The target is a cell wall hydrolase from Pseudomonadota.

Target sequence: MTPLTCLALAAFFESREHYQTPDAMAAVVAVVQNRVEDERYADTACGVVFADNQFPWASIVDKTAPKPKTNGAPDEWAWDAAVAVAEDALSGNGLEITSTHFRTEGKPQFWESEYEFDGCIGGNCFFTNDTPWR

Starting minibinder: MTEHQRLSRTLRTRVNGVFRKMLQASDDPEQRKQLIRFKRDARQAAKKLEVETLRRLNALSRAELSALLARLARAAGIAGVEPV

Predicted structure:
């Protein structure tokens, strides 16, 4: 599996319903890239995406044929959008945010009061854990 | 959110973007580790800067900020860092 594929999988599964919303998928991809650049996480995109208990959908990905199954044309367009967003990010043209966490809008998480709120895009709300490591 | 918090956050976002490009240009795993640690330190320092300093740093162009961060990284002992 390539870094491109792993970024595209995250964008697709976390934001496919919002493939037409500007920056929705790009924000998810930026979180993965920010984690790669953070000592607290794995140092590769695939390591971040497939880390135990990080992304529930990761367990259903067939690593030998990683393109997800689609339910018609809108899903195909969402996959194409996810790939394009991942390509932009790997080329240095990704969304420049600091976020390390996100959650579904309307579903608050216990950790979010400790992190900086970055805003909501495409049904997800984004947060930065910029706490110094001890 | 206070003006200090807003300015600090803006600067930290811009710093993150510059370091993203520096890391993408780096082929050296040791340099990459040094840049990641320096980025964290720079972002923490930005939280503590006075409002006027934050305004001046945020007024820098992207090229000027990139040059400053490369200079600071080299001063911190990270060899071979160039502006992006």
């Amino acid at each position: 599996m390539t870094p491109l594929t792993c970024l595209a999988l995250a964008a697709f599964f976390e934001s496919r319903e919002h493939y037409q919303t500007p920056d929705a998928m790009a924000a998810v991809v930026a979180v993965v890239q920010n984690r790669v650049e953070d000592e607290r996480y794995a140092d590769t995109a695939c390591g971040v995406v497939f880390a135990d208990n990080q992304f529930p959908w990761a367990s259903i990905v067939d690593k030998t044929a990683p393109k997800p199954k689609t339910n018609g044309a809108p899903d195909e367009w969402a996959w194409d959008a996810a790939v394009a967003v991942a390509e932009d990010a790997l080329s240095g043209n990704g969304l420049e945010i600091t976020s390390t966490h996100f959650r579904t809008e309307g579903k608050p998480q216990f950790w979010e009061s400790e992190y900086e709120f970055d805003g909501c895009i495409g049904g997800n709300c984004f947060f930065t854990n910029d706490t110094p490591w001890r | 959110m206070t003006e200090h918090q807003r300015l600090s956050r803006t600067l930290r976002t811009r710093v993150n973007g510059v370091f993203r490009k520096m890391l993408q240009a780096s082929d050296d795993p040791e340099q990459r580790k040094q840049l990641i640690r320096f980025k964290r330190d720079a972002r923490q320092a930005a939280k503590k800067l006075e409002v006027e300093t934050l305004r001046r740093l945020n007024a820098l162009s992207r090229a000027e900020l990139s040059a400053l961060l490369a200079r600071l990284a080299r001063a911190a002992g990270i060899a071979g860092v160039e502006p992006v």

All structures and binding effects here are computed predictions, not experimental measurements.

Does the binder attach better with phenylalanine in place of its Arg12 and alanine in place of its Gly17?

Prediction: No, far less well, and no reliable binding position emerges. In the parent sequence, these first-helix residues both meet the target: Arg12 forms salt bridges with its Glu116 and Asp130, and Gly17 grazes its Glu96. Lost charge pairing or crowding by alanine could be responsible.

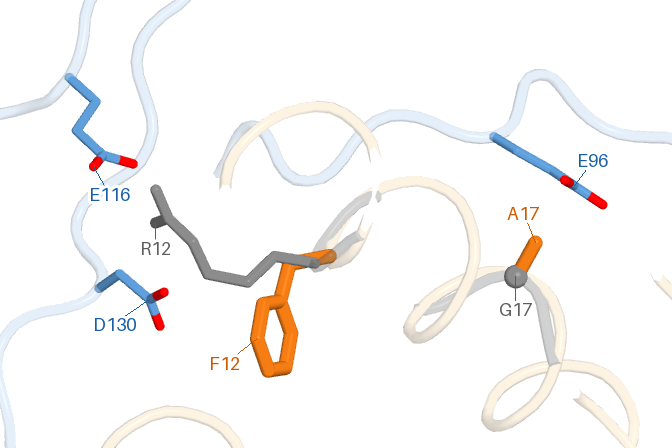
Phe12 and Ala17 overlaid on the parent's pose near target Glu96, Glu116 and Asp130, with old side chains gray, new ones orange and target residues blue. Here and below, any dashes link polar atoms that lie close in one sampled model; the text goes by what most predictions agree on, which may be fewer bonds.

Does methionine in place of Arg40 improve recognition of the target?

Prediction: No, recognition worsens. On the binder's second helix, arginine rests against target Pro132, whereas methionine lies against target Asp38. Binder Arg20 also loses its hydrogen bond to target Gln33. A neutral side chain may suit these acidic surroundings less well.

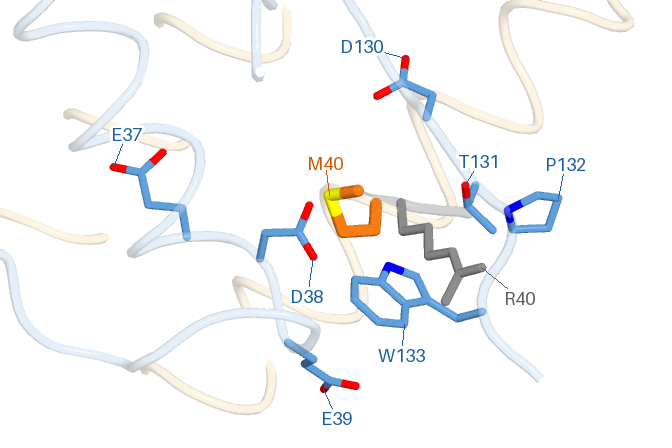
Methionine in place of Arg40, with target Asp38, Glu39, Pro132 and Trp133.

Would arginine in place of Lys39 tighten or loosen the grip on the target?

Prediction: Tighten it. This second-helix position keeps its salt bridge to target Glu37 and now also packs against that residue and hydrogen-bonds to its backbone. Arginine's longer reach and broader charged head probably allow this. The candidate becomes the parent sequence.

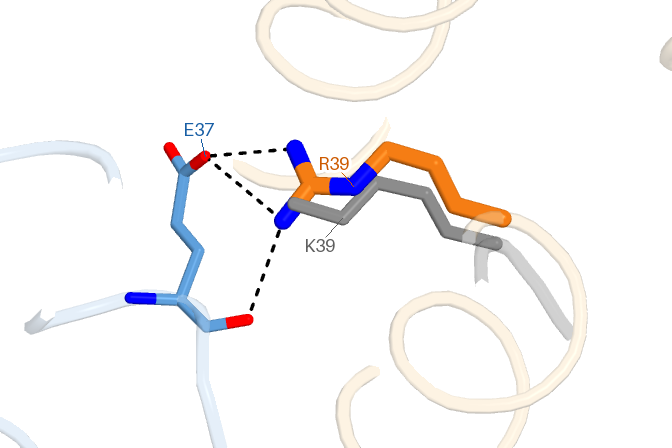
Arginine in place of Lys39, with target Glu37.

Is complex formation favoured or disfavoured by lysine in place of Arg9?

Prediction: Neither; it is about the same. On the first helix, arginine pairs with target Glu116 and hydrogen-bonds to the backbone of target Phe117. Lysine drops that bond but forms salt bridges with target Glu116 and Asp118, which may compensate. The parent sequence keeps Arg9.

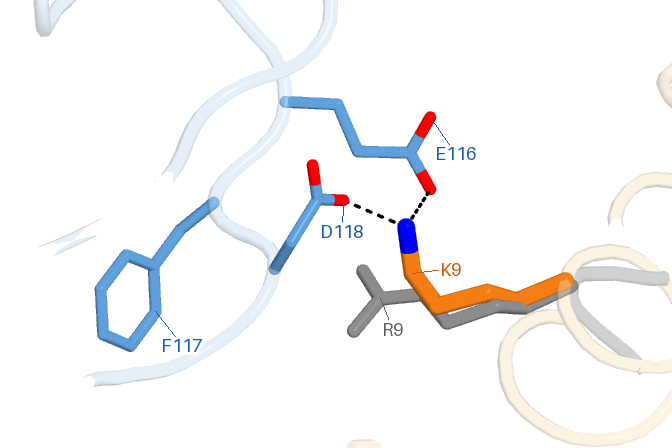
Lysine in place of Arg9, with target Glu116, Phe117 and Asp118.

True or false: a candidate with glutamine in place of Asn16, lysine in place of Ile36 and glutamate in place of Arg43 binds less tightly than the parent sequence?

Prediction: True, far less tightly, with no dependable docking. Binder Asn16 had hydrogen-bonded to the target's Asn34 and its backbone at Glu96 and Ile97. Ile36 had leaned on target Glu37, and Arg43 had paired with target Asp130. Glutamate could repel that aspartate, but no single swap can be blamed.

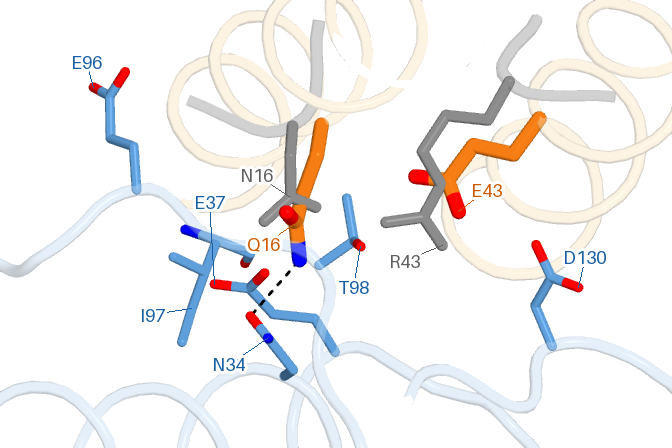
Binder Gln16 and Glu43, with target Asn34, Glu96, Ile97 and Asp130.

With histidine in place of Arg20, does the binder attach better than before?

Prediction: No, much less well, and its placement becomes uncertain. From the first helix, arginine lies against target Gln33, hydrogen-bonds to target Asn34 and forms a salt bridge with target Glu37. Histidine, shorter and mostly neutral, probably cannot sustain this network.

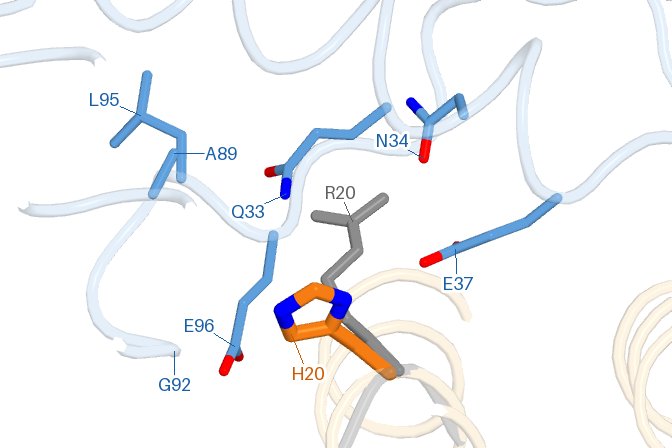
Binder His20 overlaid on the parent's pose, with target Gln33, Asn34 and Glu37.

Do histidine in place of Asn16 and lysine in place of Arg39 improve recognition?

Prediction: No, recognition worsens. Histidine keeps the hydrogen bonds to target Asn34 and Ile97 but loses the one to target Glu96's backbone. Lysine still pairs with target Glu37 but no longer packs against it. Either loss may contribute, and lysine has already fared worse than arginine here.

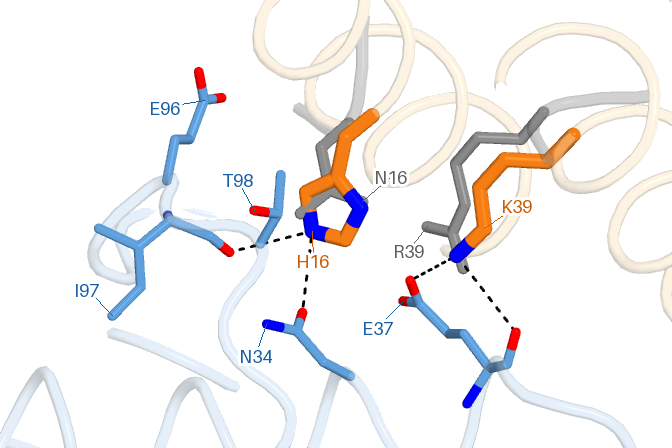
Binder His16 and Lys39, with target Asn34, Glu37, Glu96 and Ile97.

Would glutamate in place of Arg6, isoleucine in place of Thr13 and lysine in place of Arg39 tighten or loosen the grip?

Prediction: Tighten it. On the first helix, position 6 makes no lasting target contact either way, and isoleucine rests on target Glu96 as threonine did. Lys39 keeps only the salt bridge to target Glu37, while binder Lys47 gains one to target Asp130. Isoleucine may cover the nonpolar stem of Glu96 better, though its effect is not isolated. All three swaps enter the parent sequence.

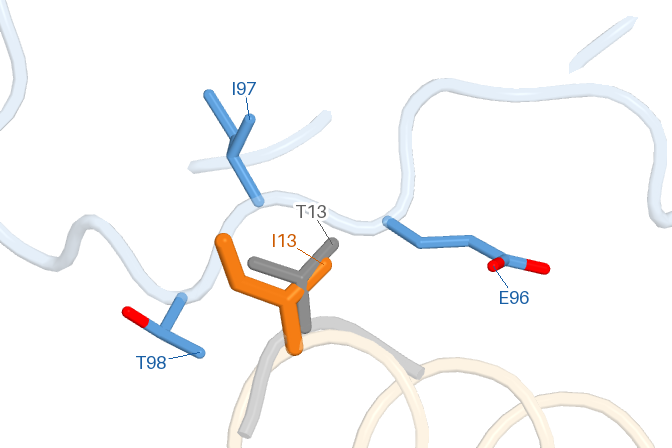
Isoleucine in place of Thr13, with target Glu96, Ile97 and Thr98.

Is complex formation favoured or disfavoured by alanine in place of Arg9?

Prediction: Strongly disfavoured, with no convincing bound arrangement. In this parent sequence, arginine forms salt bridges with Glu116 and Asp118 on a target strand. Since lysine was tolerated earlier, a long, positive side chain seems to be what matters.

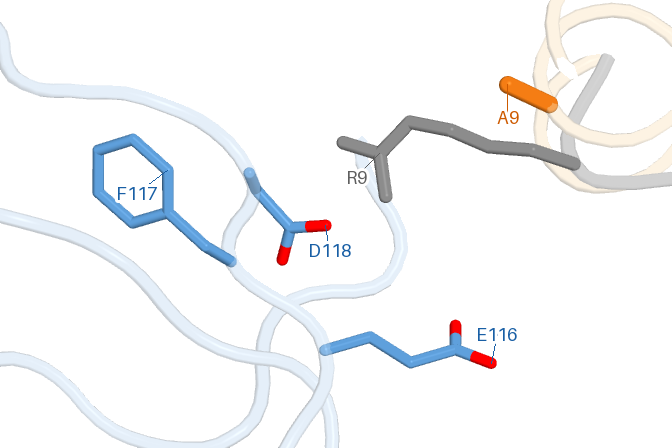
Alanine in place of Arg9, with target Glu116, Phe117 and Asp118.

True or false: serine in place of Arg12 together with isoleucine in place of Arg20 weakens binding?

Prediction: True, by a wide margin, and the binder cannot be placed reliably. Serine lacks the charge that paired Arg12 with target Glu116. Isoleucine cannot reproduce Arg20's polar bonds to target Gln33, Asn34 and Glu37. The earlier histidine swap suggests that losing Arg20 alone could be enough.

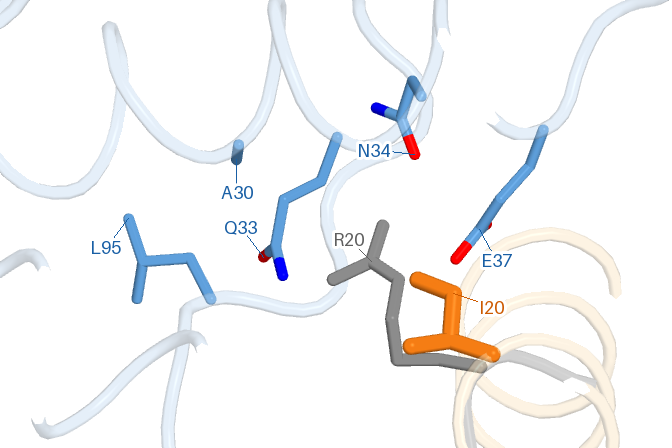
Binder Ile20 overlaid on the parent's pose, with target Gln33, Asn34 and Glu37.

Does the binder attach better with glutamine in place of Arg20, serine in place of Lys21 and serine in place of Arg40?

Prediction: No, far less well, leaving its position unresolved. Besides Arg20's network, the parent sequence has Lys21 bonded to the backbone of target Gly92, and Arg40 meeting target Glu39 and Trp133. Removing so much positive charge opposite an acidic surface is a likely cause, though each swap's share is unknown.

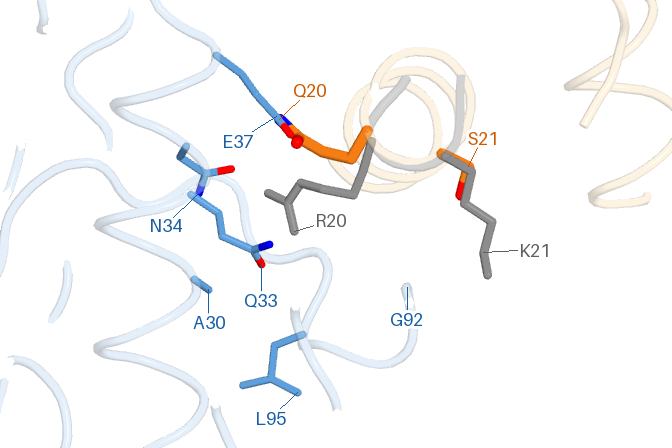
Binder Gln20 and Ser21 overlaid on the parent's pose, with target Gln33, Asn34, Glu37 and Gly92.

Do arginine in place of Lys21 and aspartate in place of Glu50 improve recognition?

Prediction: Yes, recognition improves. Position 21, on the first helix, trades its hydrogen bond to target Gly92 for a salt bridge with target Glu96. Position 50, in a loop, has no persistent target contact before or after. The new charge pair is the likelier explanation, although the swaps are not tested separately. Both are carried forward.

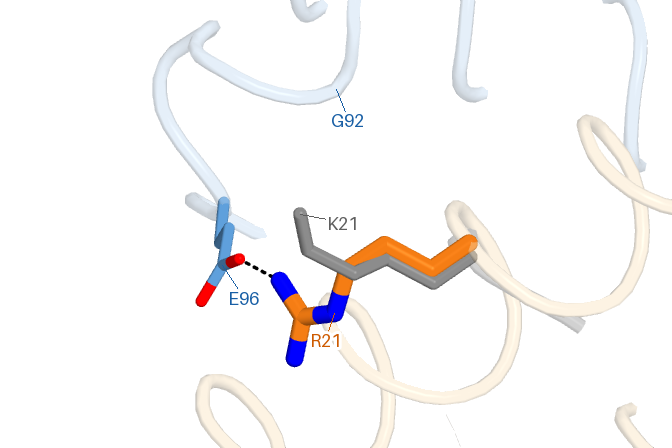
Arginine in place of Lys21, with target Gly92 and Glu96.

Would glutamate in place of Lys47 tighten or loosen the grip?

Prediction: Loosen it greatly. This second-helix lysine forms a salt bridge with target Asp130. Glutamate puts a negative charge beside that same aspartate, probably turning attraction into repulsion.

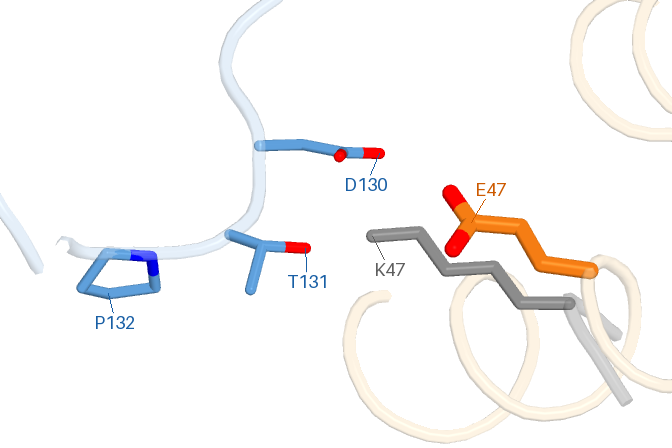
Glutamate in place of Lys47, with target Asp130, Thr131 and Pro132.

Is complex formation favoured or disfavoured by lysine in place of Ile13 and methionine in place of Lys47?

Prediction: Heavily disfavoured, with no trustworthy docked structure. Methionine cannot keep the salt bridge to target Asp130, and lysine may fit against target Glu96 less snugly than isoleucine, despite its complementary charge. Either swap could account for the drop.

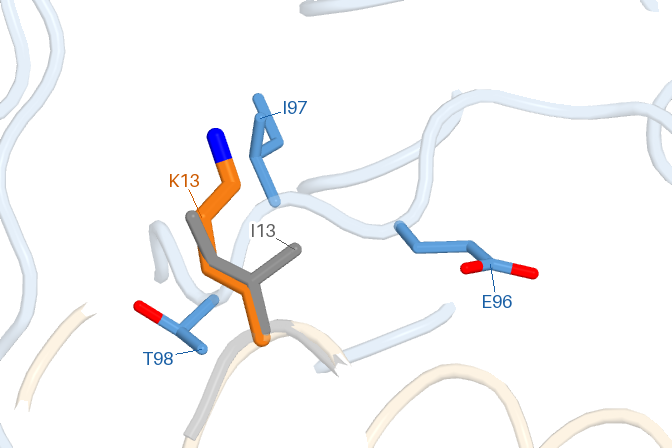
Binder Lys13 overlaid on the parent's pose, with target Glu96, Ile97 and Thr98.

True or false: the candidate with asparagine in place of Gly17 binds less tightly than the parent sequence?

Prediction: True, much less tightly. Glycine only brushes target Glu96, whereas asparagine presses against it and forms a hydrogen bond. However, binder Asn16 loses its bonds to the target backbone at Glu96 and Ile97, and Arg20 loses its bond to target Gln33. The added bulk may wedge the first helix away, outweighing contacts gained here and elsewhere.

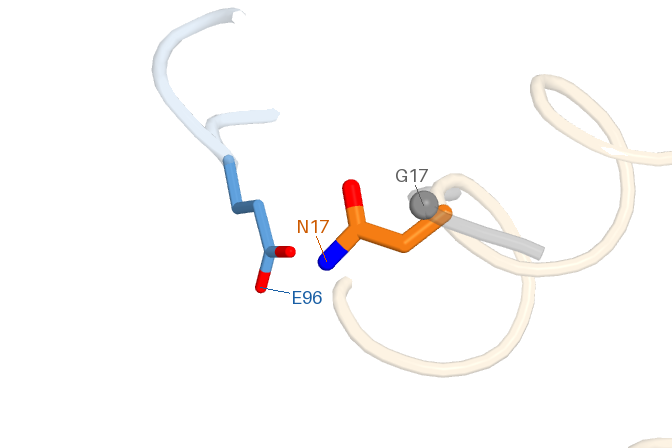
Asparagine in place of Gly17, with target Glu96.

With aspartate in place of Gln44, does the binder attach better?

Prediction: No, about as before. On the second helix, glutamine hydrogen-bonds to the backbone of target Asp130 and touches target Pro132. Aspartate holds no stable contact, suggesting that those interactions add little. The parent sequence keeps Gln44.

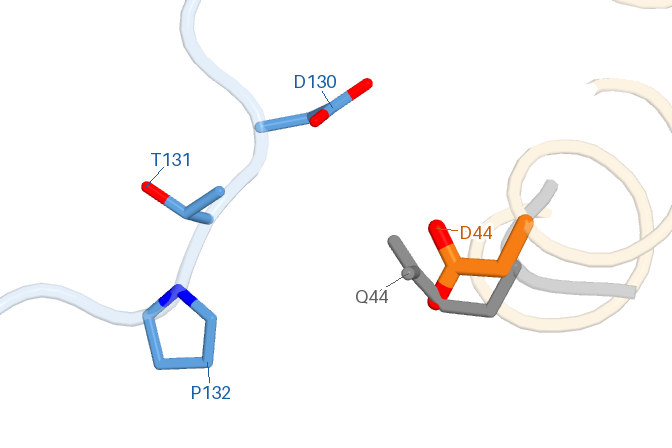
Aspartate in place of Gln44, with target Asp130, Thr131 and Pro132.

The best design overall is the candidate that introduces Arg21 and Asp50. It also carries Glu6 and Ile13, with position 39 back at its original lysine. It is predicted to bind far better than the starting design, through a confidently modelled interface.

Final sequence: MTEHQELSRTLRIRVNGVFRRMLQASDDPEQRKQLIRFKRDARQAAKKLDVETLRRLNALSRAELSALLARLARAAGIAGVEPV

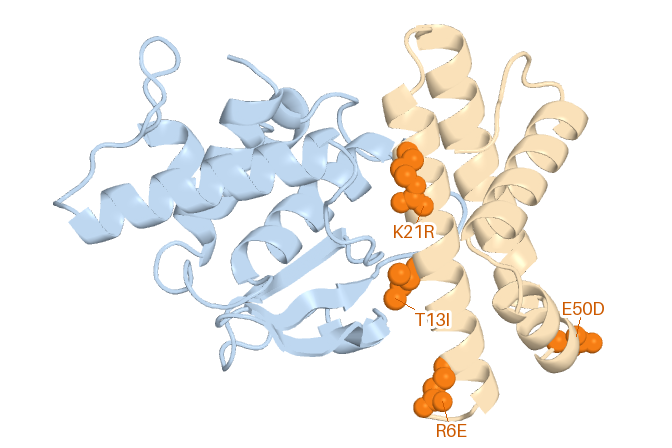
The whole final complex, with the target pale blue, the binder pale orange and side chains that differ from the start as orange spheres.

The predictions favour a binder that meets this acidic surface with long, positive side chains. The clearest cases are arginine at 20 against target Gln33, Asn34 and Glu37, arginine or lysine at 9 near target Glu116 and Asp118, and lysine at 47 opposite target Asp130. Arginine also does better than methionine at 40. Position 39 pairs with target Glu37 as either lysine or arginine, with arginine ahead in the direct comparison. Support for binder Arg12, Arg21 and Arg43 rests on their salt bridges and on combined swaps.

Along the target's loop from Glu96 to Thr98, the predictions favour a close fit: glycine at 17, and probably isoleucine at 13 for packing and asparagine at 16 for hydrogen bonds to the target backbone. They argue against an acid at 47, shorter neutral residues at 9 or 20, and bulk at 17, even when that bulk brings a hydrogen bond of its own.